# Recognition of the flagellar chaperone FliS by a nanobody

The target was the flagellar export chaperone FliS from a Dehalococcoidia bacterium.

Target sequence: MSADLTKGLELIRRLYRRADGLMAKAEAALEGGDVEGARPPLFKAQEVISELLKALDFKKGGELAENLRRLYIFVWERLVQAGLTADAAALADARKVWAGLQAAWEEVDA

Starting nanobody, numbered sequentially: QVQLQESGGGLVQPGGSLRLSCAASGTDISLIAMGWYRQAPGKERELVASINILNITKYAESVEGRFTISRDNVKNTLYLQMNSLKPEDTAMYYCRDRDSGSWGQGTQVTVSS

Modelled complex:
């Protein structure tokens, strides 16, 4: 495995942890009734996902890239819904799929 | 409520092939991890093949190269293609939603001459 691939996977894992932390912050704000406090971390999480979407290389990634795109769009849409209507269930949906993605990346090196 | 229904088992000669299906309802299999397990008489249930939401697959060493897990997200159905079957593959085969922990009822595969 090349050093460039290893660095790429580490960056992806770091971005995933950042997005998860932002979603957790938004969730805590919604649980406390702080709708306005939830919106900045939701917007920042959407931005992280948008950057991951831009980084997808469909020519080289094939089915993996298509599957990632589908899942990123799903999470992004749930985050938008959560911010628009203070929808804690939409945020929970996003977080569940995001956790599945984090777990799946751990299986790439195994 | 998650419901999983396996089918496609049967009696087959050594060297033959079977394709197992697992029709899912109450869950979207494109958003979860799924797996096939098997249990032979007198043995513990063991993982045979798994597929995560990125379609990354893993296989038990005993079936590597012979079995293929896949899914059809449109039909919401998980598959196990079993080639080059051996008597040692005889077992009850179960599909599992690995996120919820739900099991199907099983389908019997018997490999005998």
């Amino acid at each position: 495995m090349s050093a460039d691939l290893t660095k790429g996977l580490e960056l992806i894992r770091r971005l995933y942890r950042r997005a998860d932390g932002l979603m957790a912050k938004a969730e805590a704000a919604l649980e406390g009734g702080d709708v306005e406090g939830a919106r900045p971390p939701l917007f920042k999480a959407q931005e992280v996902i948008s950057e991951l979407l831009k980084a997808l290389d469909f020519k080289k990634g094939g089915e993996l890239a298509e599957n990632l795109r589908r899942l990123y769009i799903f999470v992004w849409e749930r985050l938008v819904q959560a911010g628009l209507t203070a929808d804690a269930a939409a945020l929970a949906d996003a977080r569940k799929v995001w956790a599945g993605l984090q777990a799946a990346w751990e299986e790439v090196d195994a | 409520q998650v419901q999983l229904q396996e089918s496609g088992g049967g009696l087959v000669q050594p060297g033959g092939s079977l394709r197992l299906s697992c029709a899912a309802s109450g869950t979207d299999i494109s958003l979860i991890a799924m797996g096939w397990y098997r249990q032979a008489p007198g043995k513990e249930r063991e993982l045979v093949a798994s597929i995560n939401i990125l379609n990354i697959t893993k296989y038990a060493e005993s079936v590597e190269g012979r079995f293929t897990i896949s899914r059809d997200n449109v039909k919401n159905t998980l598959y196990l293609q079993m080639n080059s079957l051996k008597p040692e593959d005889t077992a009850m085969y179960y599909c599992r939603d690995r996120d919820s922990g739900s099991w199907g009822q099983g389908t019997q595969v018997t490999v005998s001459s």

All structures and effects described here were predicted by computation, not measured in experiments.

## CDR1 and CDR2 along the target helices

The first design, I32->T/N52->L/N55->G in the nanobody, was expected to reduce affinity. N52 had hydrogen-bonded to target E107 and N55 to target E63, while I32 had made no steady contact. Neither leucine nor glycine can replace those side-chain bonds, but the variant could not be placed reliably, and no single substitution could be blamed.

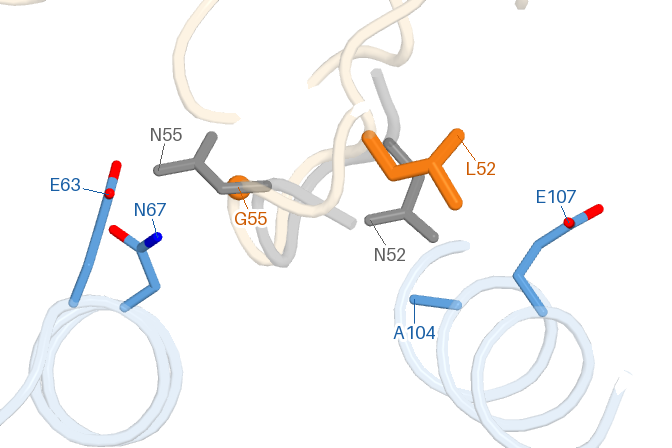
N52->L and N55->G near target E63, N67, A104 and E107, with old side chains in gray, new ones in orange and target residues in blue. In every panel, a dashed line is a polar contact in that particular model; a bond that most other predictions lack is treated as absent in the text.

With N55->V alone, predicted binding was essentially unchanged. Valine gave up the hydrogen bond to target E63 and only grazed target N67, while binder R71 came near the like-charged target R70. The bond was apparently dispensable, but the starting design remained the incumbent.

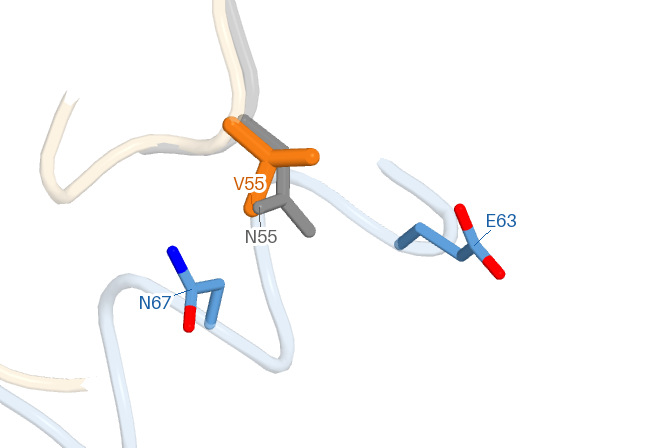
N55->V beside target E63 and N67.

The combination S30->G/I53->E/N55->V was expected to enhance affinity and became the incumbent. The nanobody shifted: position 30 traded its hydrogen bonds to target R70 for a backbone bond to target N67, and binder D28 formed a salt bridge with R70. E53 kept its backbone bond to N67 and lay against target L71 and A104, whereas isoleucine had touched L71, G100 and L101. V55 rested on target E63, and binder N52 gained a bond to the A104 backbone. Since N55->V alone had been neutral, the gain probably required at least one of the other substitutions.

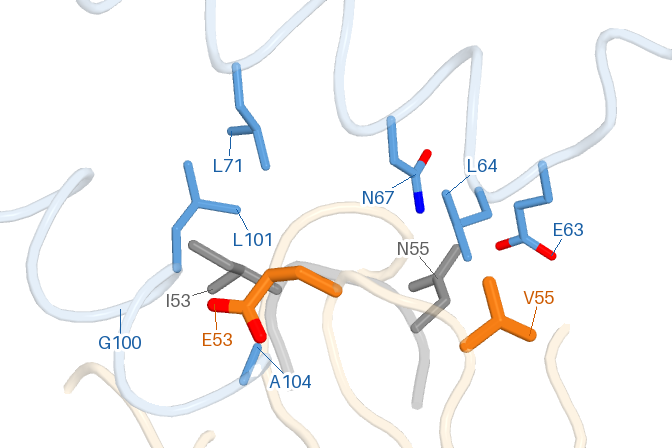
I53->E and N55->V among target E63, L64, N67, L71, G100, L101 and A104.

## Positions 54 and 56 and the surrounding loops

Predicted binding fell sharply with S50->D/L54->K/R98->D, and no dependable pose emerged. L54 had sat against target L68, A104 and W105, a nonpolar patch ill suited to lysine. R98 had formed a salt bridge with target E107, which S50 lightly touched, so two aspartates there could have repelled the glutamate. Any of these might have contributed.

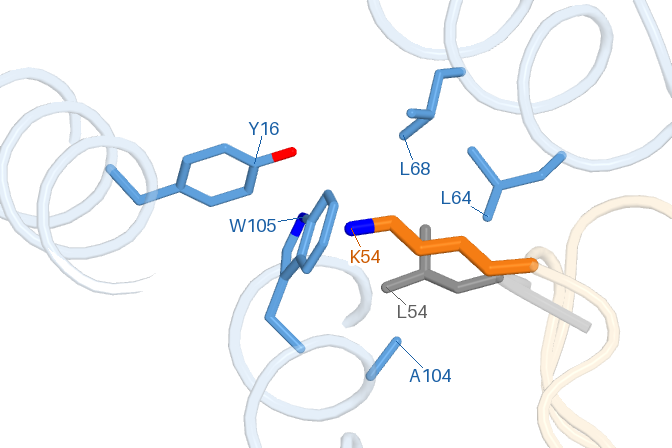
L54->K, laid onto the incumbent's pose, with target Y16, L64, L68, A104 and W105.

I56->V improved predicted binding and was carried forward. Valine lay against target E107 and V108 just as isoleucine had, so the contacts did not explain the gain.

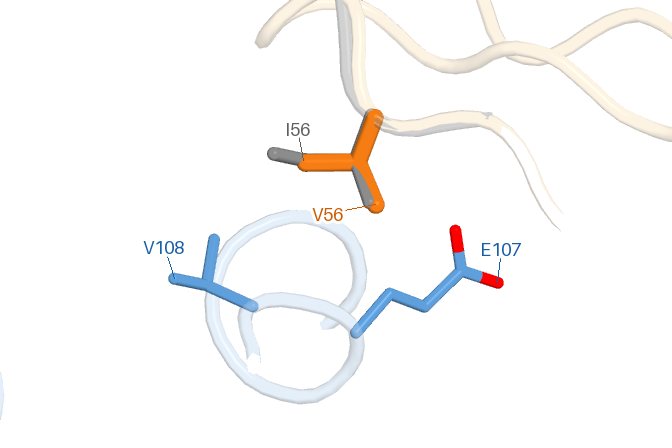
I56->V against target E107 and V108.

Shortening a nearby side chain, L54->V, was expected to reduce affinity. Valine still met target L64, A104 and W105 but no longer reached L68. Binder V55 gained contact with L64, while binder N73 lost its hydrogen bond to target E63. The patch seemed to need the longer reach of leucine.

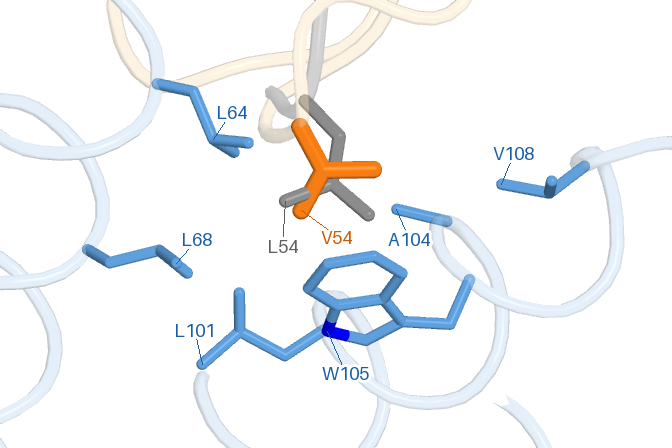
L54->V with target L64, L68, L101, A104, W105 and V108.

In CDR1, I32->T made no appreciable difference to predicted binding and was not retained. Neither side chain touched the target steadily, consistent with a position outside the contact surface.

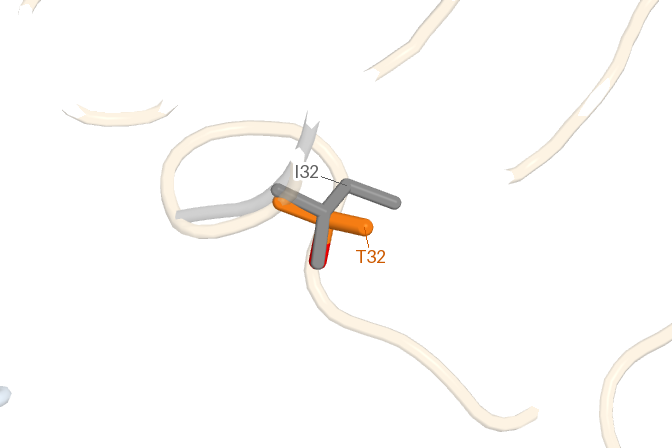
I32->T, with no target residue close enough to be drawn.

## Residues facing target N67, A104 and E107

The pair G30->F/N52->L greatly reduced predicted binding, leaving the pose uncertain. G30 had bonded through its backbone to target N67, an approach that a phenyl ring might obstruct. N52 had rested on target A104 and hydrogen-bonded to both its backbone and the E107 side chain. The two effects could not be separated.

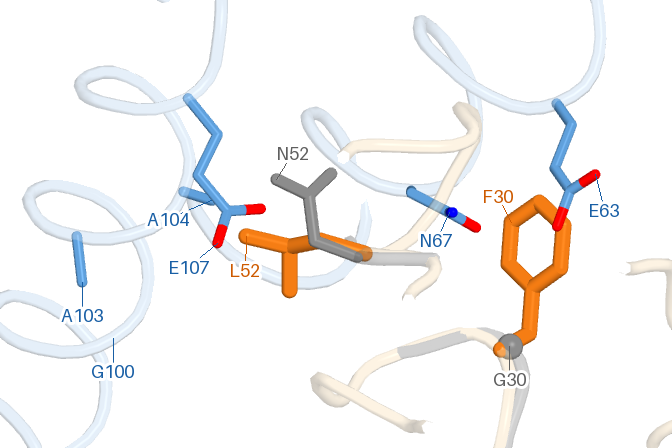
N52->L and G30->F, laid onto the incumbent's pose, with target E63, N67, G100, A103, A104 and E107.

N52->I by itself was also expected to reduce affinity severely, and it gave no reliable complex. Isoleucine is close to asparagine in size but branches nearer the backbone and has no amide. Losing the bonds to target A104 and E107, perhaps together with a poorer fit, was the likely cause.

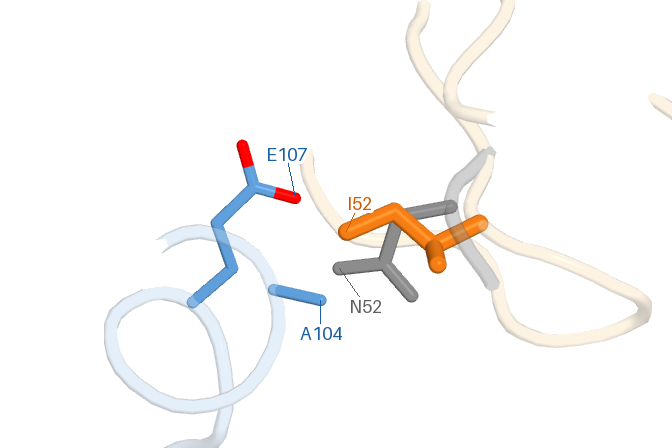
N52->I, laid onto the incumbent's pose, with target A104 and E107.

For N52->K/K58->A, predicted binding was much reduced and the nanobody could not be positioned with confidence. Lysine can donate hydrogen bonds and might have paired with target E107, but it was probably too long to mimic asparagine. Alanine also removed the K58 side chain, which had lain along E107, bonded to its backbone and formed a salt bridge with target D109.

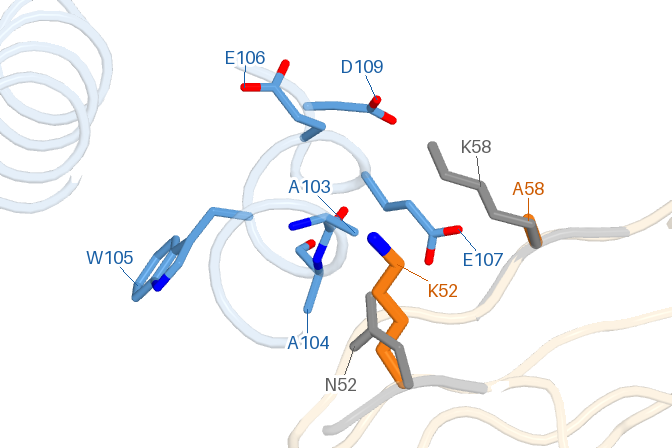
N52->K and K58->A, laid onto the incumbent's pose, with target A103, A104, W105, E106, E107 and D109.

A large loss of predicted affinity followed E53->F, again without a trustworthy pose. Glutamate had fitted against target L71 and A104 while its backbone bonded to target N67. Although those first two neighbours are nonpolar, a rigid ring may have suited the space less well than a flexible, unbranched chain with a polar tip.

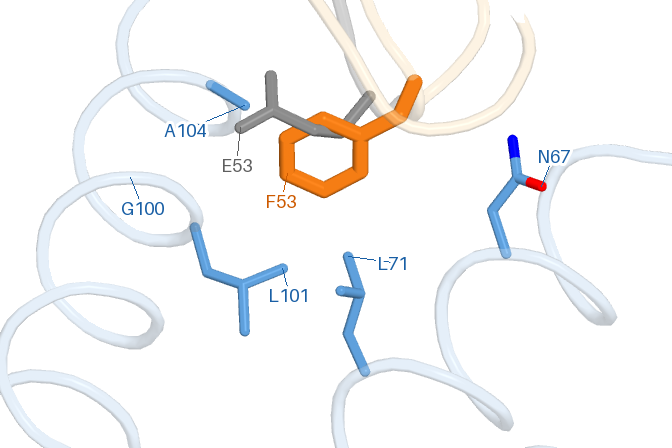
E53->F near target N67, L71, G100, L101 and A104.

K58->G reduced predicted binding. Glycine made no steady contact, forfeiting the packing and backbone bond at target E107 and the salt bridge with D109. A long, positive side chain appeared useful along this acidic stretch.

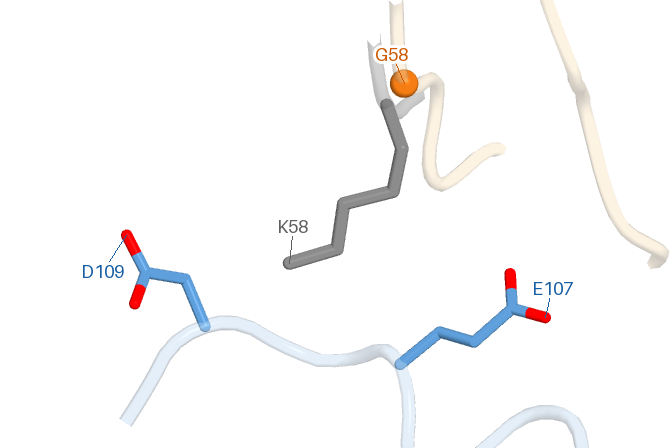
K58->G beside target E107 and D109.

## The flanking loops, CDR3 and CDR1

The CDR3 substitution D99->N was expected to enhance affinity, and this design became the incumbent. Aspartate had made no steady contact, and asparagine only brushed target K96. Removing a negative charge near an acidic surface may have helped, but the contacts offered no clear explanation.

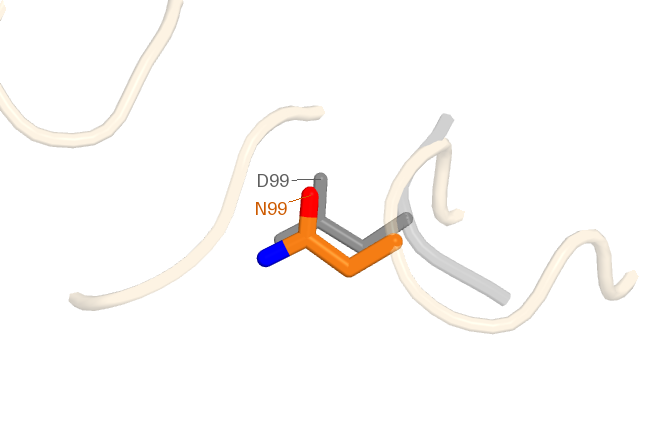
D99->N, with no target residue close enough to be drawn.

Predicted binding improved with D28->N/I32->T, and both substitutions were kept. The salt bridge from D28 to target R70 gave way to a faint contact, while position 32 remained clear of the target. The earlier neutral result for I32->T pointed toward D28->N, though that substitution was never tested alone. The contacts did not account for the gain, but showed that the salt bridge was not required.

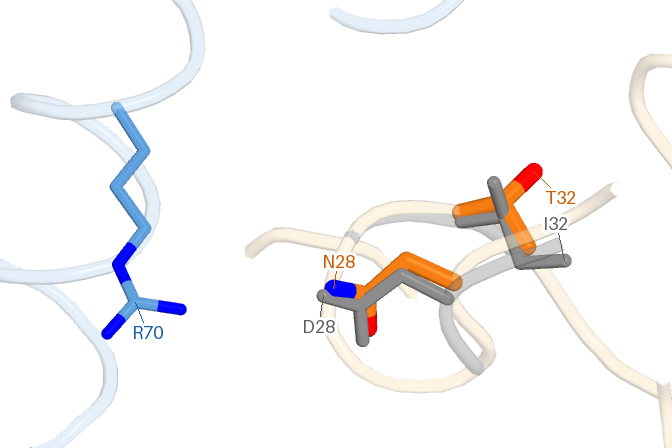
D28->N and I32->T, with target R70.

## Side chains near target E63, A104 and E107

V55->A was expected to reduce affinity. Valine had packed against target E63, which alanine scarcely reached. Because asparagine and valine had performed alike in the starting design, enough bulk to meet E63 seemed to matter more than polarity.

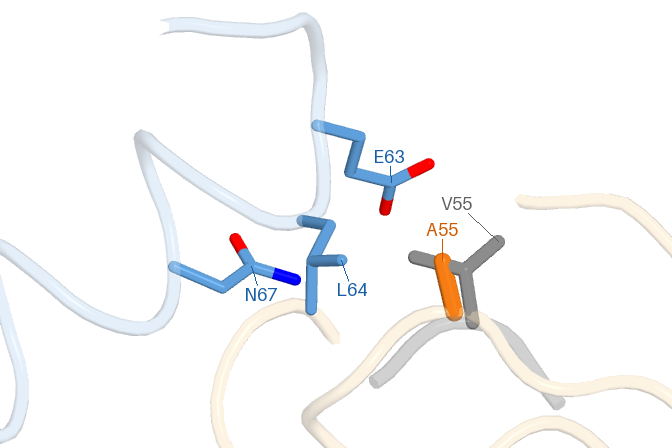
V55->A near target E63, L64 and N67.

With R98->L, predicted binding dropped steeply. The salt bridge to target E107 disappeared, and leucine found no steady partner. Binder V56 also lost its packing on E107, and K58 its bond to that residue's backbone. Binder L31 left target N67 and met F74, while E53 and L54 gained contacts with target G100 and L101, respectively. These did not compensate, suggesting that arginine had helped hold the whole arrangement around E107.

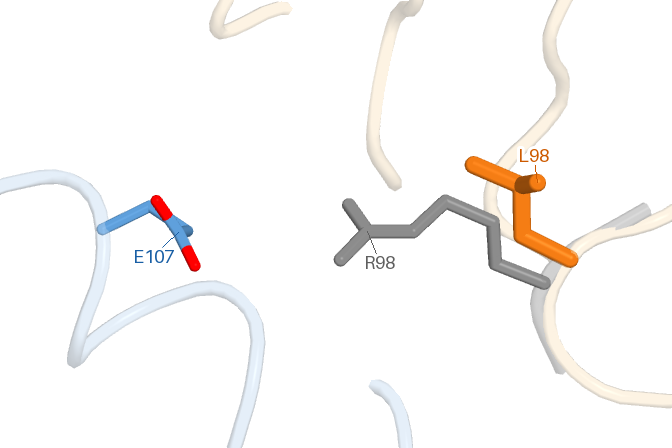
R98->L beside target E107.

The reversion E53->I was expected to reduce affinity greatly and yielded no credible pose. Isoleucine had been accommodated in the starting design, but the nanobody had since shifted and acquired other substitutions. Glutamate's fit against target L71 and A104, with its backbone bond to N67, apparently could not be reproduced by a branched nonpolar residue in this setting.

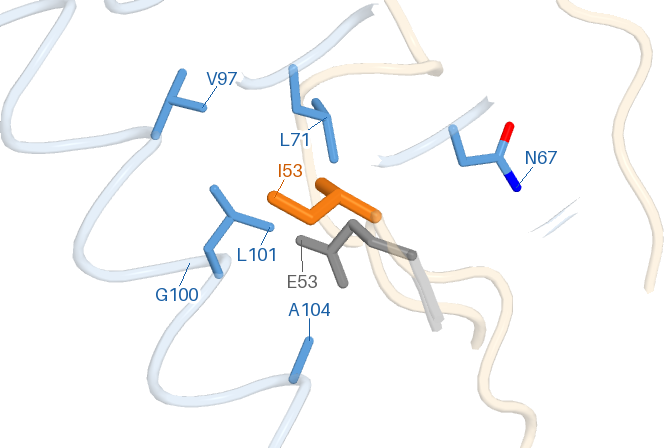
E53->I among target N67, L71, V97, G100, L101 and A104.

N52->F likewise caused a large reduction in predicted binding, with the pose left unresolved. The ring could not supply asparagine's hydrogen bonds to target E107 and the A104 backbone, and it probably crowded the site. As with isoleucine, nonpolar bulk seemed a poor exchange for a compact amide.

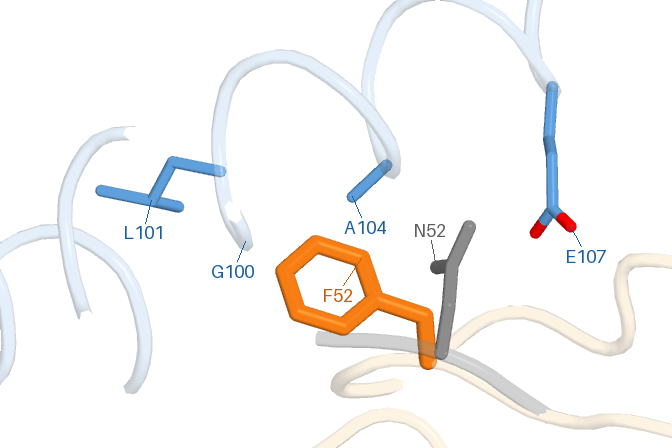
N52->F, laid onto the incumbent's pose, with target G100, L101, A104 and E107.

## What FliS asks of a binder

The best design carried D28->N/S30->G/I32->T/I53->E/N55->V/I56->V/D99->N. Its predicted binding was far better than that of the starting nanobody, and its interface was modelled with confidence.

Final sequence: QVQLQESGGGLVQPGGSLRLSCAASGTNIGLTAMGWYRQAPGKERELVASINELVVTKYAESVEGRFTISRDNVKNTLYLQMNSLKPEDTAMYYCRDRNSGSWGQGTQVTVSS

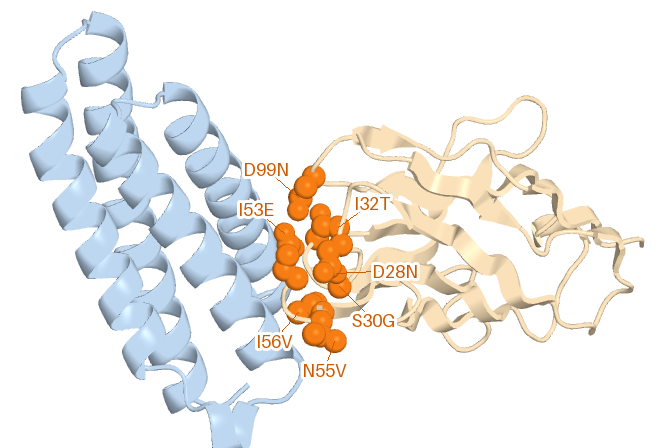
The whole final complex, with the target in pale blue, the binder in pale orange and side chains that differ from the start as orange spheres.

The predictions favored an interface carried mainly by CDR2, with several side chains converging on target E107. Binder position 52 called for asparagine, bonding to E107 and the A104 backbone, and position 98 for arginine, supplying a salt bridge. Lysine at 58 and valine at 56 completed that cluster. Leucine at 54 suited the nonpolar patch of target L64, L68, A104 and W105.

On the other helix, the models favored glutamate at binder position 53 and retained glycine at 30, both bonding through their backbones to target N67, with binder L31 resting on target N67, R70 and L71. Target E63 was met by valine at 55 and by the framework residues R71 and N73. Neutral amides at binder positions 28 and 99 accompanied predicted gains, for uncertain reasons.

The predictions argued against replacing binder N52, putting phenylalanine or isoleucine at 53 in the shifted pose, shortening the side chains at 54 or 55, and removing the positive side chains at 58 and 98.